The target was the NIF system FeS cluster assembly NifU C-terminal domain-containing protein from the Parcubacteria group: MQKNKSTNKNIIDQIKKEIDKLRPFIQEDGGDVEFVSFDKKTGTVEVELMGHCVGCPLSTITLKQGLEKNLQQAVPEVKEVIAI

The starting binder was a nanobody, numbered here sequentially along its chain: QLQLVESGGGLVQPGGSLRLSCEASGFPFIMSIMGWYRQAPGKQRELVAYIRTLGEADYADSVKGRFTISRDNAKNTVYLQMNSLRPEDTAIYYCAKLYLFIPEPEANYWGKGTPVTVSS

The site was mostly helical. Target Leu22, Phe25 and Ile26 offered a hydrophobic surface beside acidic Glu28 and Asp29, and another stretch ran from Leu58 to Asn70. The binder's CDR1 lay against the hydrophobic surface, CDR2 met target Leu58 and Gln65, and CDR3 gathered around target Asp29. All structures and effects described here were computed, and none was confirmed by experiment.

Step 1 changed methionine 31 to isoleucine in CDR1, and predicted affinity was far higher. Both side chains touched target Leu22, Ile26 and Gly66, but isoleucine traded Leu67 for Leu63, suggesting that its compact, branched shape fitted this hydrophobic patch better. Binder Leu54 also gained a backbone hydrogen bond to target Gln65. Ile31 was carried forward.

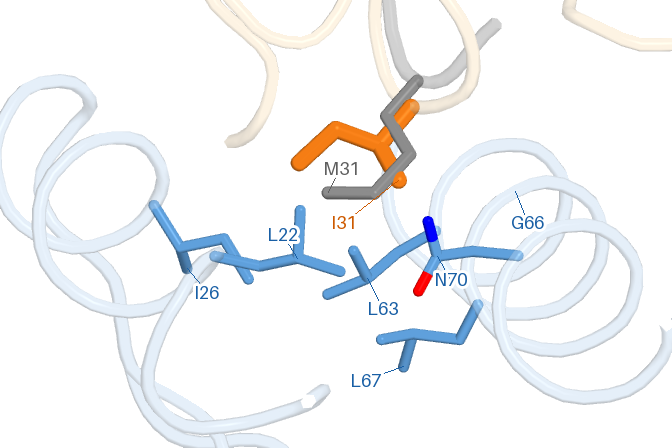
Methionine 31 to isoleucine, with the old side chain gray, the new one orange and target residues, including Leu22, Ile26 and Leu63, blue. Each close-up shows one of several predicted models, with close polar atoms joined by dashes; the discussion ignores those that don't recur across predictions.

Step 2, arginine 52 to leucine in CDR2, left the modelled interaction about the same. Arginine rested against target Ile61, and leucine reached Leu58 as well, so the positive charge seemed dispensable. The substitution was not kept.

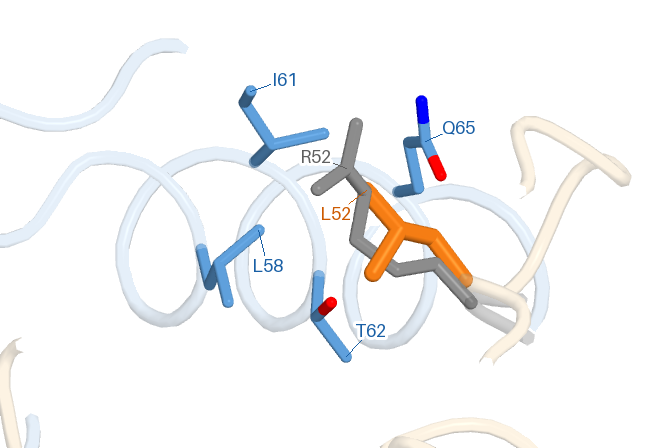
Arginine 52 to leucine, beside target Leu58 and Ile61.

Step 3 paired arginine 52 to isoleucine with isoleucine 102 to serine in CDR3, and the modelled interaction got stronger. Binder Ile52 kept the contact with target Ile61, while position 102 stayed peripheral, grazing target Cys56 instead of Cys53 and Leu58. Binder Thr53 gained a hydrogen bond to the backbone of target Thr62, a possible source of the gain. Both substitutions entered the best design so far.

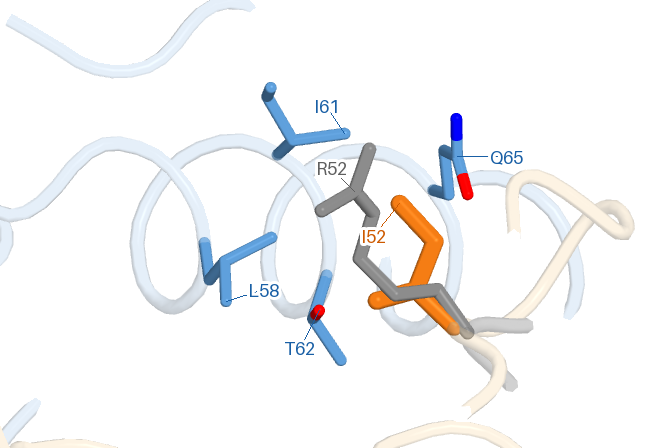
Arginine 52 to isoleucine, near target Ile61 and Thr62.

In step 4, isoleucine 52 to leucine lowered predicted affinity. Leucine touched target Leu58 as well as Ile61, but binder Thr53 lost contact with target Gly66. Isoleucine, which branches closer to the backbone, may have positioned its neighbor better, and it stayed.

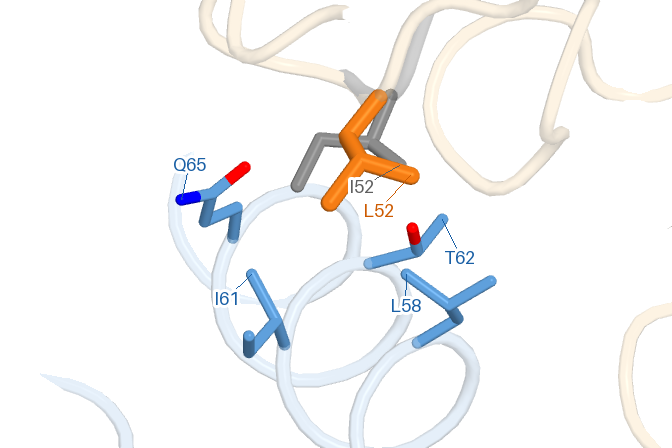
Isoleucine 52 to leucine, with target Leu58 and Ile61.

Step 5 combined isoleucine 52 to valine with threonine 53 to valine, and the modelled interaction got weaker. Binder Val52 still met target Ile61. Binder Val53 made a backbone hydrogen bond to target Gln65, but threonine's bond to the Thr62 backbone was gone. The missing hydroxyl may have mattered, although neither substitution was tested alone.

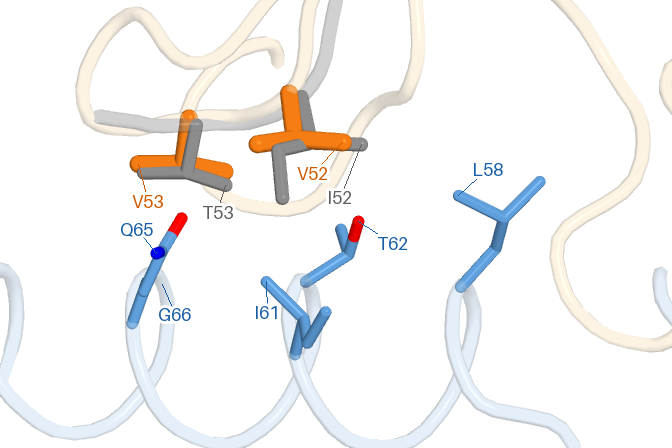
Threonine 53 to valine and isoleucine 52 to valine, near target Ile61, Thr62 and Gln65.

Step 6 tried isoleucine 52 to leucine with threonine 53 to serine, and predicted affinity was lower. Serine had a backbone hydrogen bond to target Thr62 but no longer lay against Gln65 or Gly66, and binder Leu54 and Leu100 also lost contacts. Because leucine at 52 was unfavorable alone, serine's share was unclear.

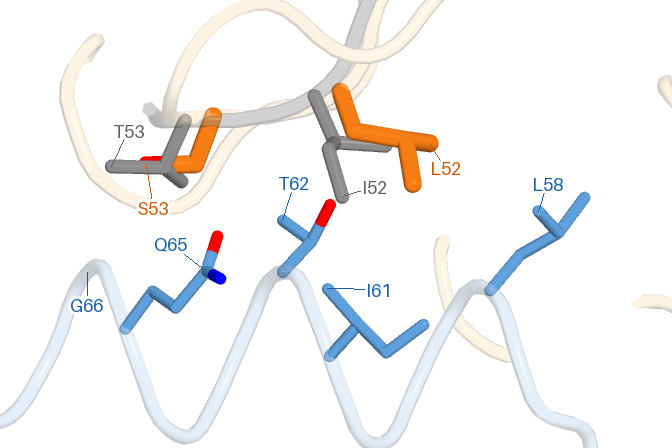
Threonine 53 to serine and isoleucine 52 to leucine, near target Leu58, Ile61 and Thr62.

In step 7, isoleucine 52 to leucine and leucine 54 to alanine together weakened the modelled interaction. Alanine kept the backbone bond to target Gln65 but fell short of Lys69. Binder Thr53 picked up that lysine and lost its bond to target Thr62. Again, leucine at 52 could have accounted for the decline.

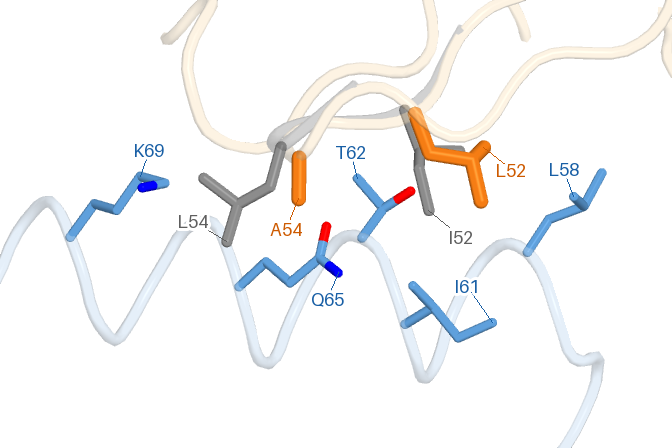
Isoleucine 52 to leucine and leucine 54 to alanine, with target Ile61, Gln65 and Lys69.

Step 8 changed isoleucine 31 to glutamate and, in CDR3, tyrosine 109 to glutamine. Predicted affinity was far lower, and the binder could not be placed reliably. Binder Tyr109 had lacked a consistent contact in the best design so far, whereas Ile31 sat among hydrophobic target residues, so burying a charge there was the likelier cause.

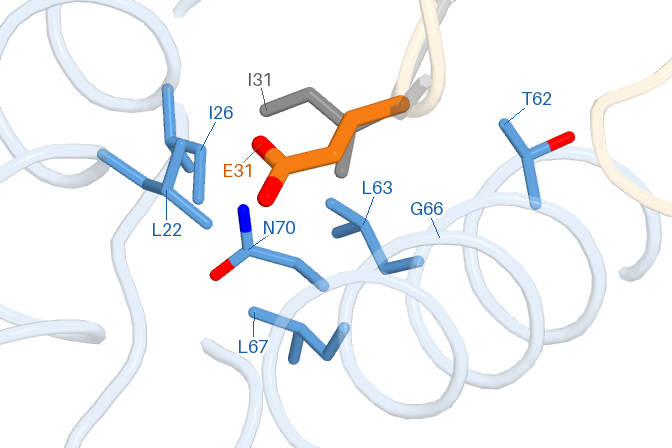
Isoleucine 31 to glutamate, laid onto the earlier design's pose near target Leu22, Ile26 and Leu63.

Step 9, isoleucine 31 to phenylalanine, made the modelled interaction much weaker. The ring reached target Leu67 but gave up Ile26 and Leu63, and binder Thr53 lost its hydrogen bond. Hydrophobicity alone was apparently insufficient, and the extra bulk may have displaced CDR2.

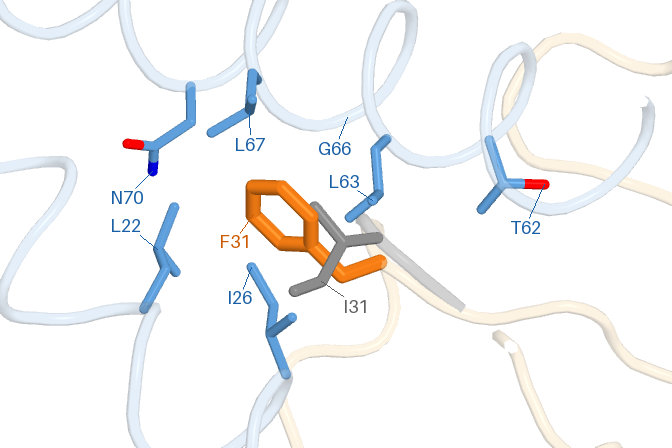
Isoleucine 31 to phenylalanine, among target Leu22, Ile26, Leu63 and Leu67.

Step 10 joined proline 28 to phenylalanine in CDR1 with leucine 54 to glutamine, and predicted affinity was much lower. Like proline, phenylalanine touched target Leu22 and Phe25, but neighboring binder Phe27 came away from Phe25. Glutamine lost target Lys69, and binder Thr53 lost its hydrogen bond. Proline's rigidity may have supported the loop, though the two effects could not be separated.

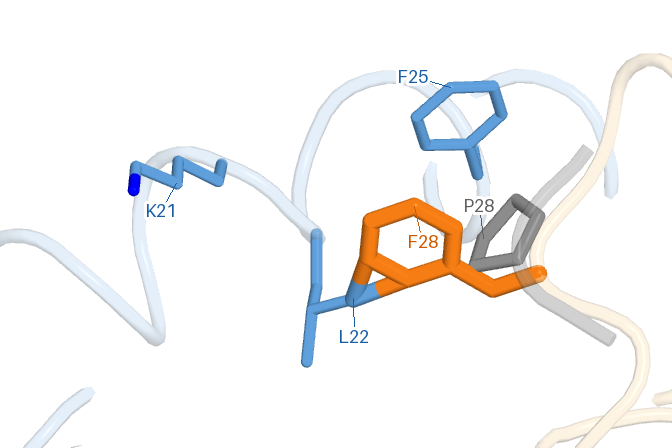
Proline 28 to phenylalanine, beside target Lys21, Leu22 and Phe25.

In step 11, isoleucine 31 to leucine came with leucine 54 to glutamate, and the modelled interaction weakened. Binder Leu31 touched target Leu67 instead of Leu63, as methionine had. Glutamate preserved the contacts at position 54 but sat near target Glu68, where like charges could repel. Either might explain the result.

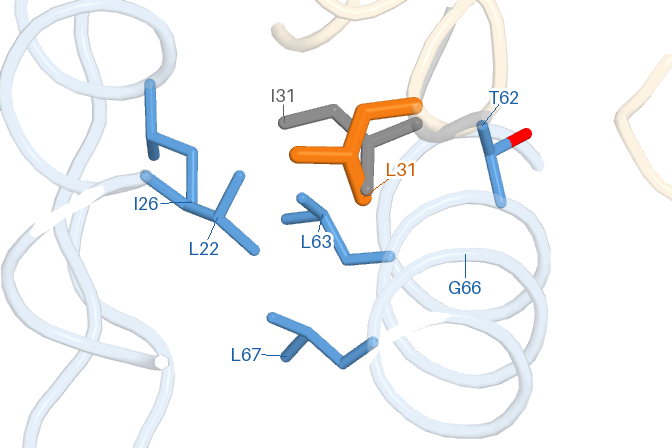
Isoleucine 31 to leucine, among target Ile26, Leu63 and Leu67.

Step 12 changed leucine 54 to phenylalanine, giving lower predicted affinity. The ring kept leucine's contacts with target Gln65 and Lys69, yet binder Thr53 lost its bond to target Thr62 and its contact with Gly66. The cost seemed to fall on the neighboring residue.

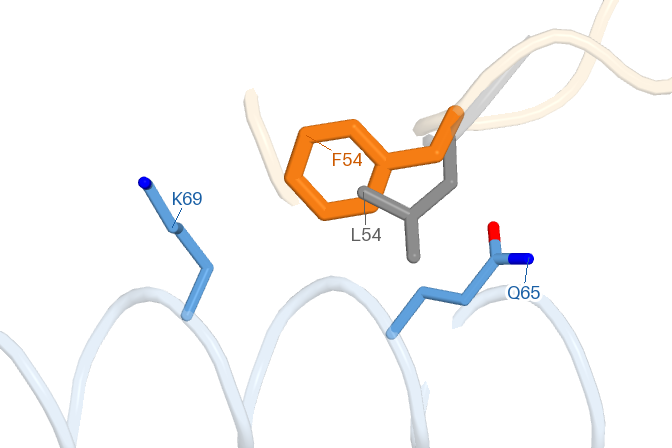
Leucine 54 to phenylalanine, beside target Gln65 and Lys69.

With leucine 100 to glycine in CDR3, step 13 produced a weaker modelled interaction. The backbone hydrogen bond to target Asp29 survived, but packing against Asp29, Thr62 and Leu63 disappeared. Glycine probably left a gap and may have loosened the loop.

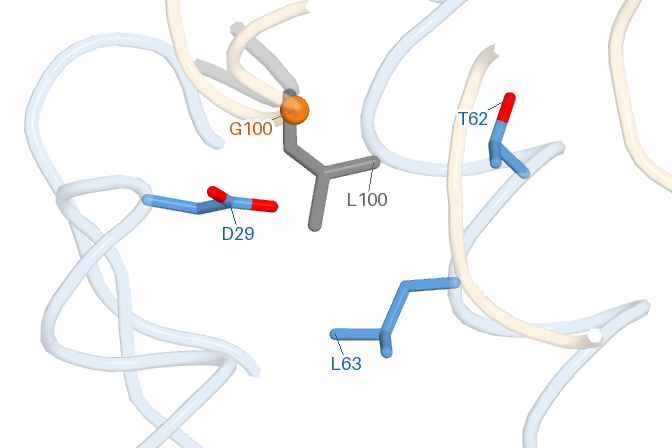
Leucine 100 to glycine, with target Asp29, Thr62 and Leu63.

Step 14 combined isoleucine 31 to phenylalanine with phenylalanine 101 to tyrosine in CDR3, and predicted affinity was far lower. The more polar ring of tyrosine left target Ile26 and Ser59 for Gly51 and Cys53, and hydrogen bonded to the target's Met50 backbone. Phenylalanine at 31 had already caused a large drop alone, so tyrosine's own effect remained unknown.

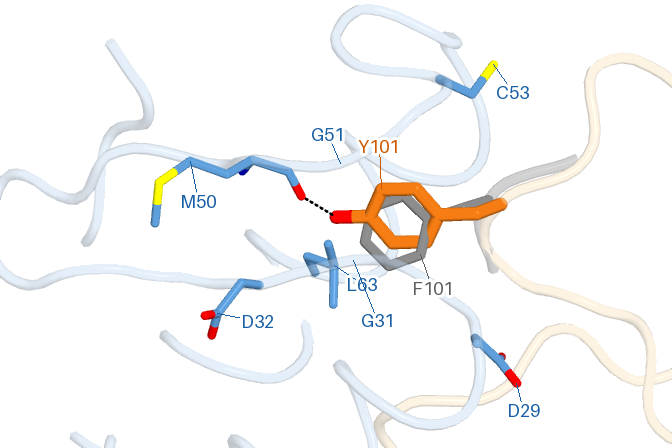
Phenylalanine 101 to tyrosine, near target Asp29, Met50 and Cys53.

Step 15 combined glycine 26 to tryptophan in CDR1 with tyrosine 99 to arginine in CDR3, and predicted affinity was higher. Tryptophan, like glycine, only brushed target Phe25. Where tyrosine had grazed target Asp29, arginine lay against it and hydrogen bonded to the backbone of target Glu28, a residue that binder Tyr109 now also touched. A positive side chain plausibly suited this acidic patch, but its effect was not isolated. Both substitutions were carried forward.

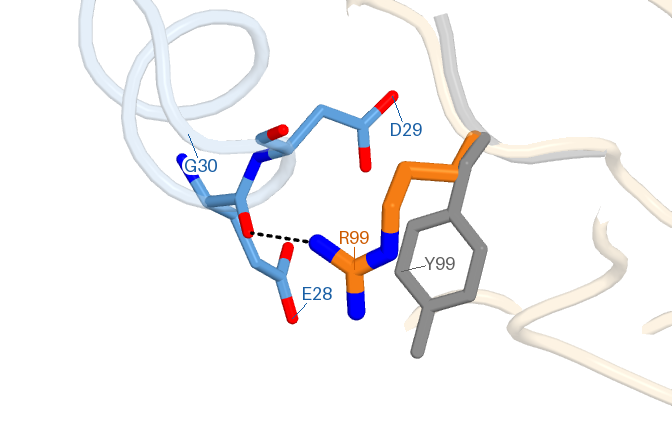
Tyrosine 99 to arginine, beside target Glu28, Asp29 and Gly30.

In step 16, leucine 54 to isoleucine and, in CDR3, asparagine 108 to glycine made the modelled interaction far weaker. Isoleucine reached target Ile61 but lost Lys69 and the backbone bond to Gln65, while glycine gave up asparagine's hydrogen bond to target Asp29. Binder Thr53 and Arg99 also lost contacts, so either loop could have been responsible.

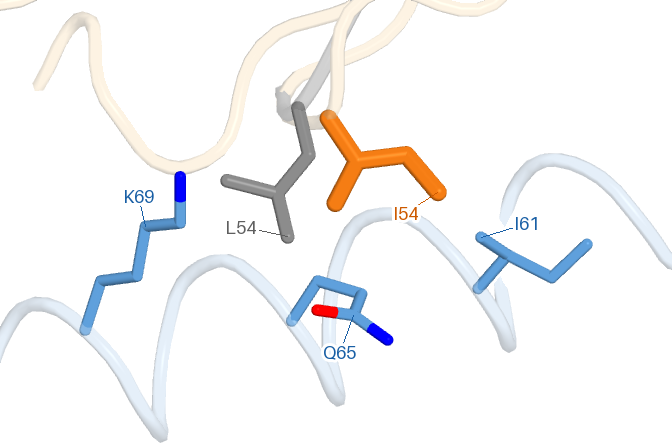
Leucine 54 to isoleucine, with target Ile61, Gln65 and Lys69.

Step 17 changed threonine 53 to alanine and, in CDR3, proline 103 to glutamine, and predicted affinity came out lower. Alanine, lacking a hydroxyl, lost the bond to target Thr62 and only skimmed the helix. Glutamine kept proline's contact with target Cys53 and added Cys56. The lost bond was a plausible cause, as was a more flexible CDR3.

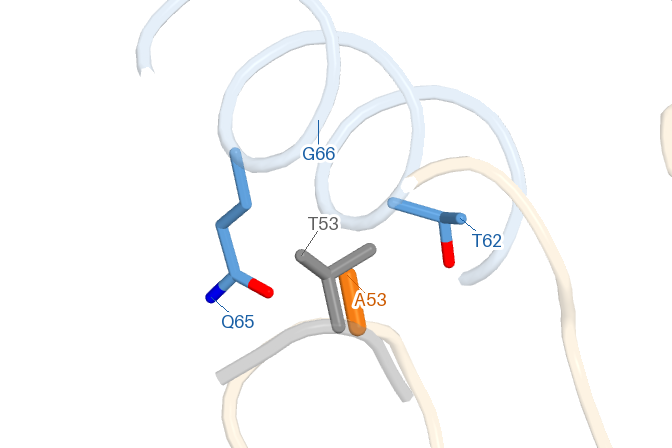
Threonine 53 to alanine, near target Thr62, Gln65 and Gly66.

The best design overall came from step 15 and differed from the start by Trp26, Ile31, Ile52, Arg99 and Ser102. Its predicted affinity was far higher than the start's, and its interface was modelled with moderate confidence.

Its sequence was: QLQLVESGGGLVQPGGSLRLSCEASWFPFIISIMGWYRQAPGKQRELVAYIITLGEADYADSVKGRFTISRDNAKNTVYLQMNSLRPEDTAIYYCAKLRLFSPEPEANYWGKGTPVTVSS

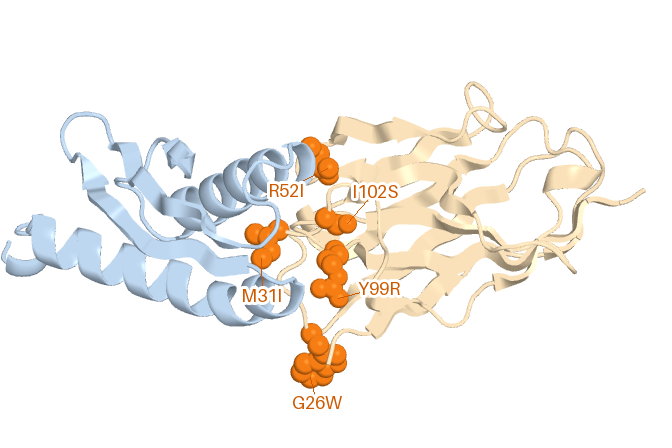
The final complex, with the target pale blue, the binder pale orange and the side chains that differ from the start as orange spheres.

The predictions most clearly favored isoleucine at binder position 31, against target Leu22, Ile26, Leu63 and Gly66. Along the target helix from Ile61 to Lys69, they favored binder Ile52, Thr53 and Leu54, with branched hydrophobic side chains flanking a threonine bonded to the target backbone. In CDR3 they favored the bulk of Leu100, and the best design surrounded target Glu28 and Asp29 with positive or hydrogen-bonding partners: binder Lys97, Arg99, Asn108 and Tyr109. Binder Pro28 and Phe101 supplied further hydrophobic contact, though neither was varied alone. The predictions argued against methionine or phenylalanine at 31, leucine at 52, phenylalanine at 54 and glycine at 100. Less certainly, because the evidence came from paired substitutions, they also argued against acidic residues at 31 or 54 and against removing the hydrogen-bonding groups at 53 and 108.